# Designing a nanobody against a DUF4296 domain-containing protein

An arginine on a loop between helices is the most distinctive residue of this site on a DUF4296 domain-containing protein from Cytophagales. Its long side chain offers both a positive charge and a surface for packing. The binder is a nanobody (VHH), with residues numbered sequentially along each chain. Every structure and outcome here is a computed prediction, with no measured affinity behind it.

Target sequence: MRTIKWAVMLIFLSCNENSKPPKDILGREKMAEILADIHMAESRVSKMNLRSMDSSVVVFSKLQQDIWAKYEVDSSLYNKSYSYYASNPEAMNSLYEIVTQKLEKTDTTSVKQ

Starting nanobody: QVQLQESGGGLVQAGGSLRLSCAVSGISITDLNLYWYRQAPGKQRELVAIILDSGETAYADSAKGRFTISRDNTKNTVYLQMDNLKPEDTAVYYCNADNRDGEYWGQGTQVTVSS

In silico complex, binder last:
Amino acid sequence: MRTIKWAVMLIFLSCNENSKPPKDILGREKMAEILADIHMAESRVSKMNLRSMDSSVVVFSKLQQDIWAKYEVDSSLYNKSYSYYASNPEAMNSLYEIVTQKLEKTDTTSVKQ
Amino acid sequence: QVQLQESGGGLVQAGGSLRLSCAVSGISITDLNLYWYRQAPGKQRELVAIILDSGETAYADSAKGRFTISRDNTKNTVYLQMDNLKPEDTAVYYCNADNRDGEYWGQGTQVTVSS
């Protein structure tokens, strides 16, 4: 009875170390939330039909700052995290599967047309 | 006819404040995107601030933290509150608006910031 309990605890401990990105990098789920919101902001600005590129850039910059505030991140942390995933094709593919799921959940009404 | 009329410009000492107004006639400001631009002598006109028809606002880097765009829909008027003014803010400030149907410009108002 005592040996079975010890084996179960060891299995739980070993799983925890392999699932996390580096300590100073955004985790896959949070990064996917941020990326999904960025893509939605890009689509929103495109649909505004603003007459100048200057106004489109300024509006997108505002929306991006709102995203940083929402997730309590800055551009430095985001850029560092993006570079990690971009240098790691399997991690990037896994990340964008989650991003795609999040975007599909928010755009379900357009699919029914 | 759509018309934009700026007011509130003038001479102010560095560190001071001014509030510019843009009175709009001939169309509701809730149907427009509205902009403040400025042009200093010998320089190209530059975007300062935006208020979208939704009421959302955005700012160029030169304006962030010092300038605030707002509107009063009952007065059909857009404002630019300018705080902590600097000599480099000296320019003619223009109210600009657009929608699907067209683009409209005011005549401009002079802001002069003395050191």

The arginine is target R51, in the loop from N49 to S52. Target R44 and M48 lie on the preceding helix, and S55, V58, V59, K62 and L63 on the following one. Initially, the binder's CDR3 meets R51, while CDR2 and framework L47 meet the helices. Each trial is compared with the best design so far, called the parent sequence.

## Trial 1: Y35->I

Binder Y35, in CDR1, grazes target L50 and S55. With isoleucine there, the score is essentially level, and the parent sequence stays. I35 brushes only S55, which suggests that the ring contributes little in this setting.

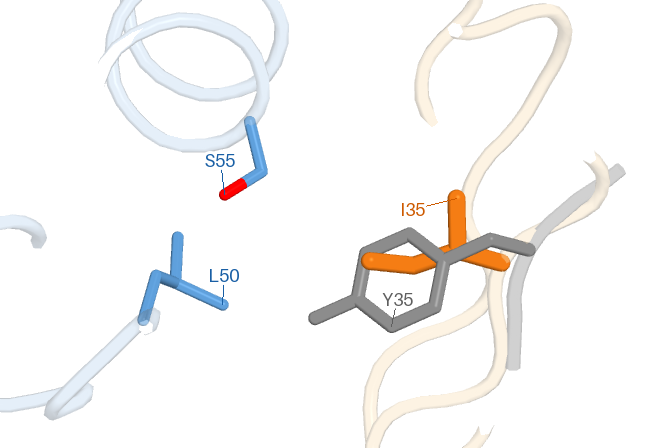
Y35->I near target L50 and S55, with the old side chain gray, the new one orange and target residues blue. Dashes in these pictures mark polar contacts in a single prediction; the text goes by what most predictions agree on, which may be fewer bonds.

## Trial 2: I50->P/L52->F/Y59->N

In CDR2, binder I50 rests on target S55 and V58, L52 lies against target M48, and Y59 skims V58. The combination is predicted to be severely damaging and is dropped. No reliable pose emerges. Proline could distort the strand and phenylalanine could crowd M48, but the effects cannot be separated.

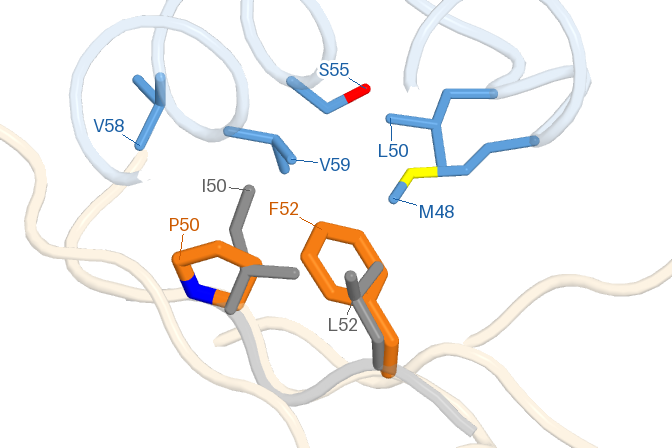
L52->F and I50->P overlaid on the parent pose, with target M48, L50, S55, V58 and V59.

## Trial 3: E56->L

Binder E56, in CDR2, forms a salt bridge with target R44. Leucine is superior by the score, and this variant becomes the parent sequence. L56 makes only light contact with target R44, V59 and L63. A nonpolar side chain may suit the neighboring valine and leucine well enough to outweigh the lost charge pair.

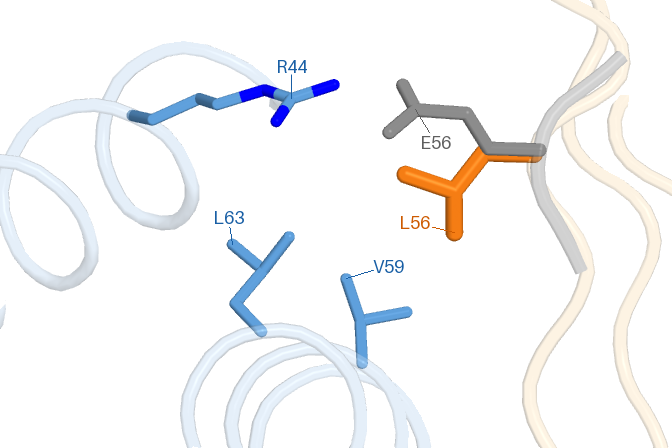
E56->L among target R44, V59 and L63.

## Trial 4: N33->H/Y59->M/D98->Y

Binder N33, in CDR1, grazes target L50, and Y59 skims target V58. In CDR3, D98 now both leans on target R51 and forms a salt bridge with it. These changes are predicted to diminish binding sharply and are discarded. The complex has no dependable pose, so contacts cannot identify the cause.

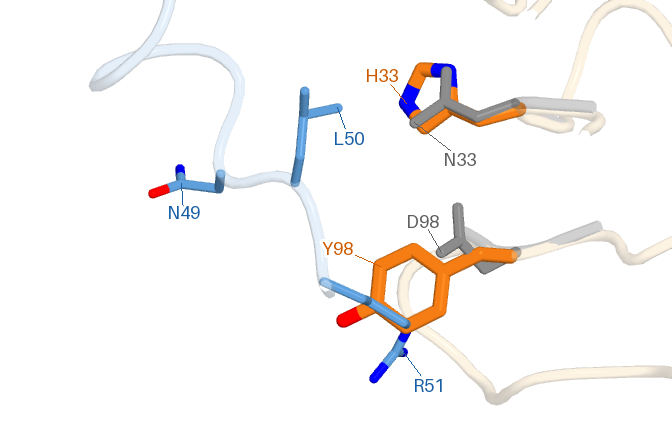
D98->Y and N33->H overlaid on the parent pose, beside target N49, L50 and R51.

## Trial 5: L52->F/Y59->I/G102->K

Binder L52 sits against target M48, while Y59 and CDR3's G102 lightly touch target V58 and R51, respectively. The variant is far inferior by the score and is set aside. Its placement is uncertain. Bulk beside M48 is again a suspect, as is a positive charge near R51.

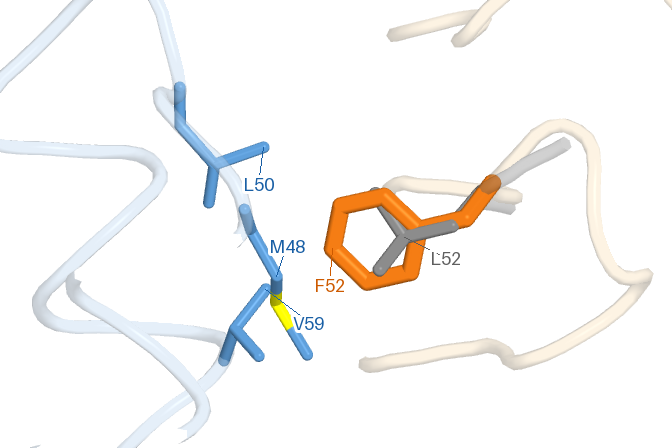
L52->F overlaid on the parent pose, near target M48, L50 and V59.

## Trial 6: D31->E/S54->D/L56->E

Binder D31 in CDR1 and S54 in CDR2 have no steady partners, while L56 brushes target R44, V59 and L63. The prediction is a heavy loss of binding, so the parent sequence stands. No convincing pose forms. Undoing the favorable leucine may contribute, as may repulsion between the neighboring acids at 54 and 56.

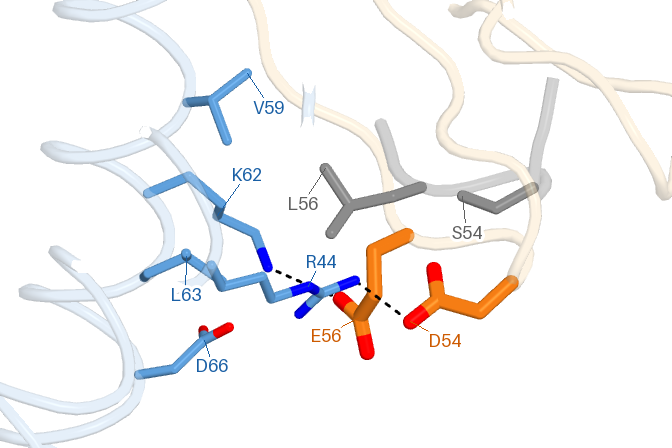
L56->E and S54->D with target R44, V59, K62, L63 and D66.

## Trial 7: S54->D

Binder S54, which makes no lasting target contact, now changes alone. Aspartate is predicted to be tolerated, without a gain, and is not adopted here. D54 forms a salt bridge with target R44, perhaps only repaying the cost of shedding water from both charges. This change alone cannot account for trial 6.

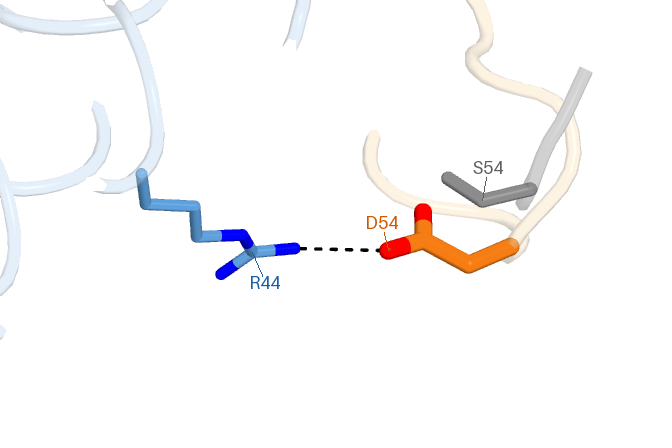
S54->D beside target R44.

## Trial 8: I50->L/N99->E/G102->W

Binder I50 lies on target S55 and V58, and CDR3's N99 and G102 graze target R51. The score hardly moves, and the parent sequence is kept. The nanobody docks differently, however: L50 of the binder meets target M48 and V59, E99 has no steady partner, and W102 reaches target K112. The tie therefore says little about these residues in the original pose.

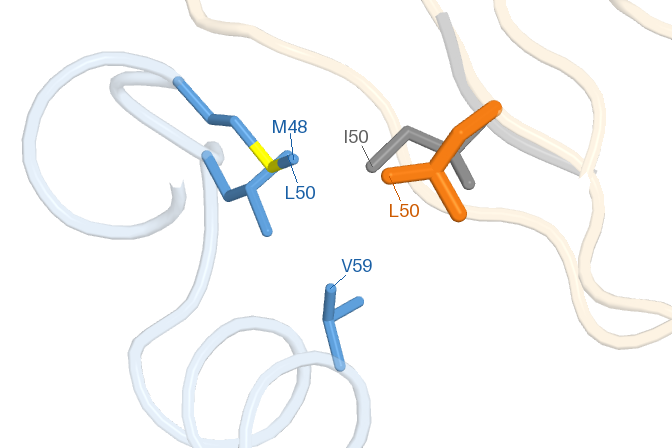
I50->L with target M48, L50 and V59, the earlier binder overlaid on the variant's pose.

## Trial 9: L52->V

Binder L52 packs against target M48. Valine leaves predicted binding about the same, and the parent sequence holds. V52 keeps the M48 contact. Binder N33 gains a hydrogen bond to the M48 backbone and contact with target L50, while binder I50 reaches target V59. The shorter side chain may let its neighbors settle closer.

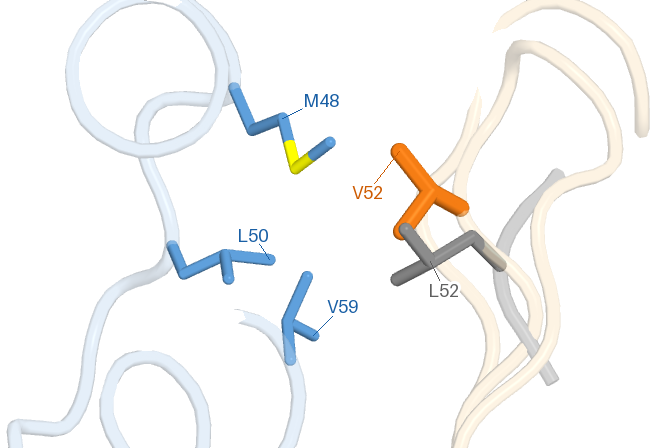
L52->V near target M48, L50 and V59.

## Trial 10: D101->K

Binder D101, in CDR3, has no persistent contact with the target. Reversing its charge is predicted to be highly damaging, and the change is rejected. No trustworthy pose remains. Direct contacts do not explain this, though lysine might reshape CDR3 or make it less attractive to target R51.

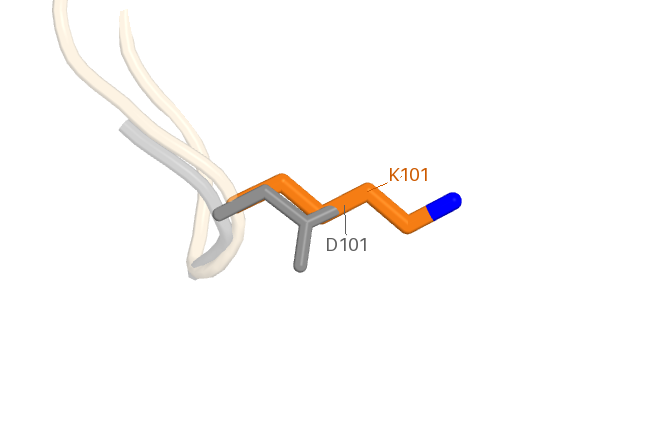
D101->K overlaid on the parent pose, with no target residue near enough to draw.

## Trial 11: N33->M

Binder N33 just reaches target L50. Methionine is inferior by the score and is not kept. The pose shifts, yet M33 still only grazes L50. The longer nonpolar chain apparently finds no extra packing, and it lacks asparagine's hydrogen-bonding amide.

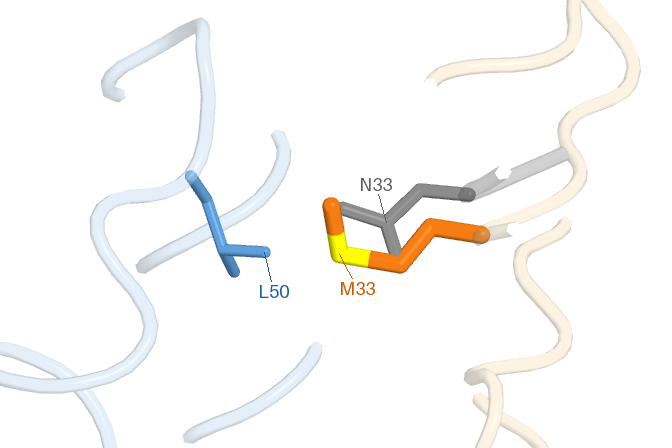
N33->M beside target L50.

## Trial 12: Y35->F/Y59->F/D98->K

Binder Y35 skims target L50 and S55, Y59 skims V58, and D98 pairs with target R51. A large drop in binding is predicted, leaving the parent sequence in place. F35 packs against L50 and F59 still grazes V58, while K98 only brushes target L50, R51, S52 and S55. Replacing a salt bridge with like charges is a plausible cause, though it is not tested alone.

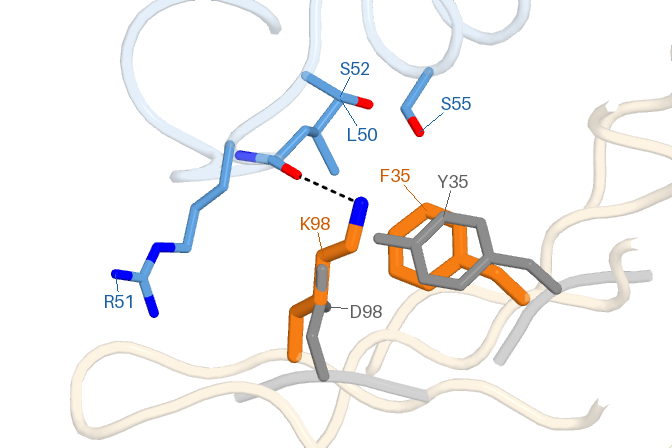
D98->K and Y35->F near target L50, R51, S52 and S55.

## Trial 13: A58->T/D98->W/G102->Y

Binder A58, in CDR2, nestles against target V58, V59 and K62. D98 pairs with target R51, which G102 grazes. By the score this variant is greatly inferior, and it is abandoned. In a different pose, T58 hydrogen-bonds to target S55, W98 lies on target R44, M48 and L63, and Y102 lacks a steady partner. Three larger side chains may not fit the original arrangement.

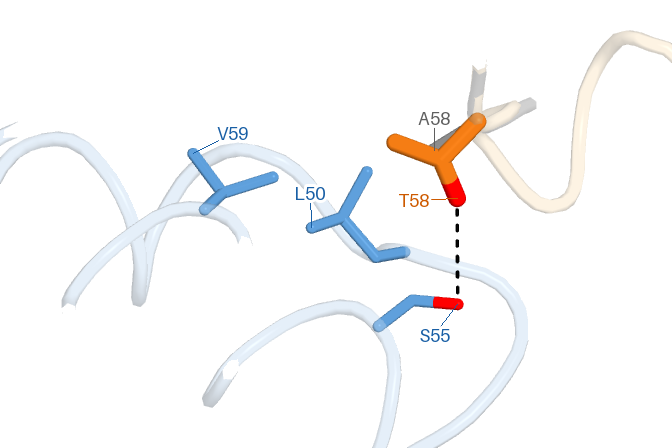
A58->T with target L50, S55 and V59, the earlier binder overlaid on the variant's pose.

## Trial 14: G102->A

Binder G102 makes glancing contact with target R51. Alanine is predicted to be neutral and is not carried forward. A102 touches R51 just as lightly, so a methyl group seems to fit without adding anything.

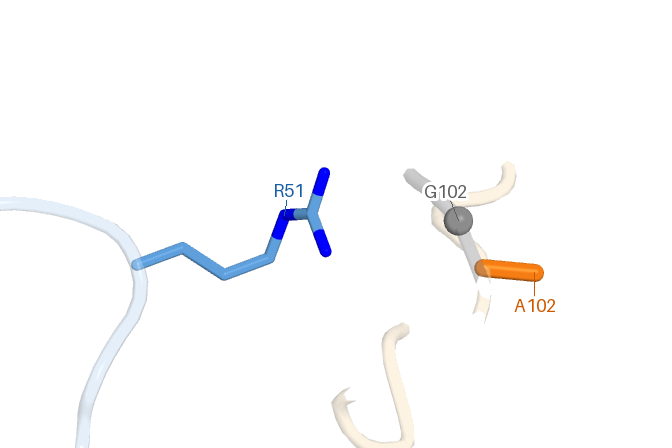
G102->A beside target R51.

## Trial 15: L52->V/S54->D/D98->Y

Binder L52 rests on target M48, S54 has no steady partner, and D98 holds its salt bridge to target R51. Together the changes are predicted to boost binding, and all three enter the parent sequence.

V52 retains M48, D54 pairs with target R44, and Y98 spreads over target N49, L50 and R51. Binder N33 now hydrogen-bonds to the backbone of M48 and N49, and Y35 to that of R51, suggesting a closer fit to the loop. The valine and aspartate were each neutral alone, so the gain may come from tyrosine or from the combination.

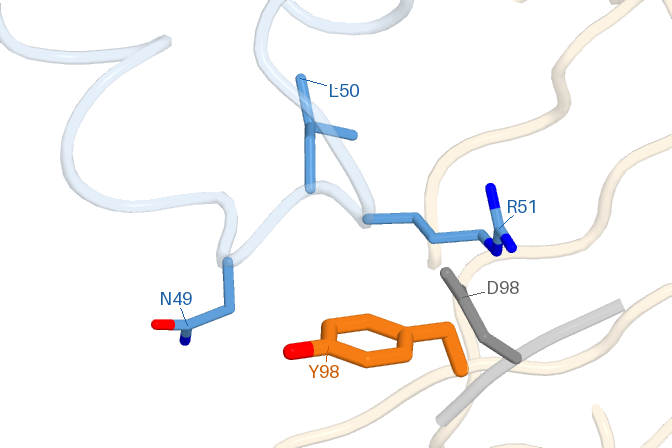
D98->Y beside target N49, L50 and R51.

## Trial 16: Y35->F/I50->V/D54->E

Binder Y35 lies against target R51 and bonds to its backbone, I50 covers target S55, V58 and V59, and D54 pairs with target R44. These conservative changes are predicted to be strongly damaging and are dropped.

F35, lacking the hydroxyl, lies on target L50 and S55. V50 only grazes V59, and E54 loses R44, which binder D53 takes up while also contacting target M48. Binder N33 loses its bond to N49, Y37 its packing on R51, and A58 its contact with V59. The fit seems to loosen at both loop and helix, with no single change isolated.

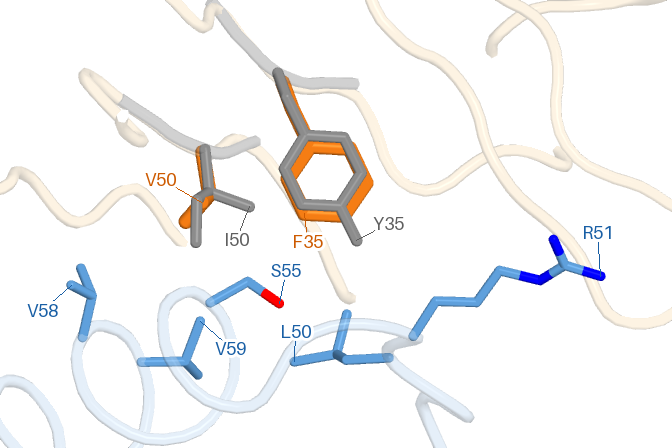
Y35->F and I50->V with target L50, R51, S55, V58 and V59.

## Trial 17: D31->L/L56->E/Y98->D

Binder D31 has no steady partner, L56 now packs against target L63, and Y98 covers target N49, L50 and R51. The variant is inferior by the score, so the parent sequence remains.

L31 finds no partner either. E56 forms salt bridges with target R44 and K62 but approaches the like-charged D66, and D98 pairs with R51 again. Binder N33 and Y35 gain contact with target L50, while the N33 bond to N49, the Y35 packing on R51 and the Y37 bond to R51 disappear. The added salt bridges apparently do not offset the repulsion and the poorer loop fit.

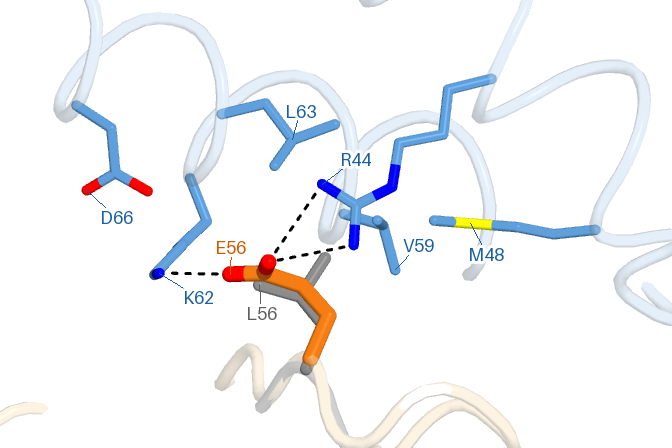
L56->E among target R44, M48, V59, K62, L63 and D66.

## Trial 18: Y98->N

Binder Y98 lies across target N49, L50 and R51. Asparagine is predicted to be tolerated, with no advantage, and tyrosine stays. N98 hydrogen-bonds to the N49 backbone and still rests on R51. Binder N96 gains a bond to R51, while E103 and W105 stop packing against it. Hydrogen bonding can apparently stand in for the ring.

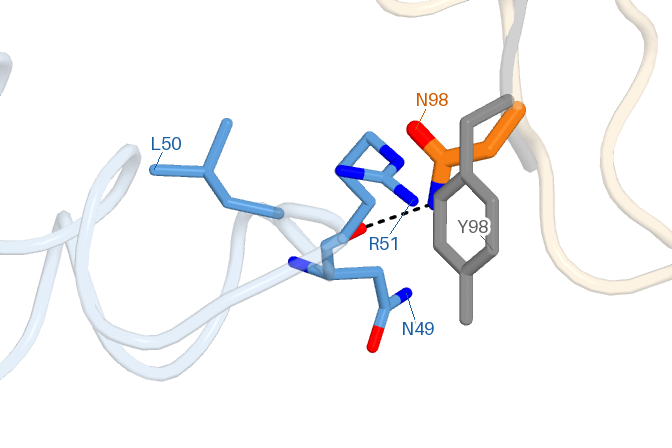
Y98->N beside target N49, L50 and R51.

## Trial 19: V52->F

Binder V52 sits against target M48. Phenylalanine is predicted to diminish binding drastically and is rejected. No credible pose is found. Since leucine and valine both fit, the ring is probably too bulky, which may also help explain trials 2 and 5.

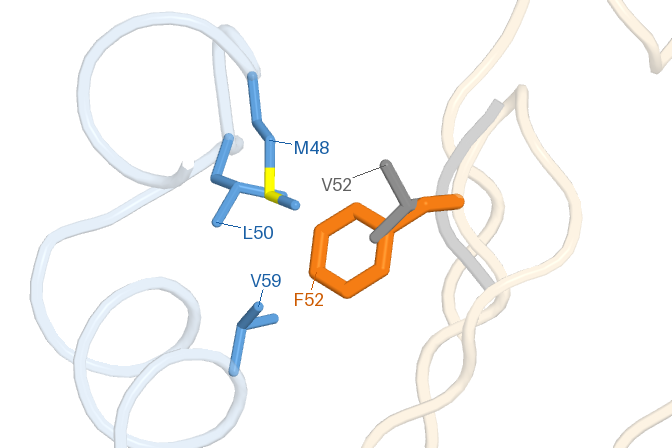
V52->F overlaid on the parent pose, near target M48, L50 and V59.

## The final design

The best design comes from trial 15 and carries L52->V/S54->D/E56->L/D98->Y relative to the start. It is far superior to the starting nanobody by the score, although its predicted interface is only moderately confident.

Final nanobody: QVQLQESGGGLVQAGGSLRLSCAVSGISITDLNLYWYRQAPGKQRELVAIIVDDGLTAYADSAKGRFTISRDNTKNTVYLQMDNLKPEDTAVYYCNAYNRDGEYWGQGTQVTVSS

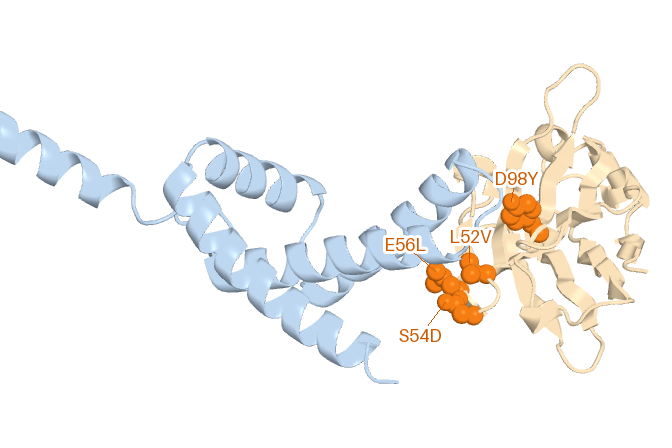
The final complex, with the target pale blue, the binder pale orange and side chains that differ from the start as orange spheres.

## What this target wants from a binder

At the target loop, the predictions favor aromatic packing and hydrogen bonds. Binder Y35, Y37, Y98 and W105 surround target R51, both Y35 and Y37 hydrogen-bond to it, and E103 supplies a salt bridge. Binder N33 bonds to the backbone of target M48 and N49. Position 98 accepts either tyrosine or asparagine.

Along the helices, they favor small or medium aliphatic side chains: binder L47, I50 and A58 over the surface from target S55 to K62, valine or leucine at 52 against target M48, and leucine at 56 beside target L63. Binder D54 pairs with target R44, though it brings no gain alone.

The clearest changes to avoid are phenylalanine at binder position 52, lysine at 101 and methionine at 33, and leucine is preferred to glutamate at 56. Lysine elsewhere in CDR3 and replacements of Y59 appear only in poorly scoring combinations, so they remain suspects. Overall, the predictions favor a close fit to the loop and helices over additional salt bridges.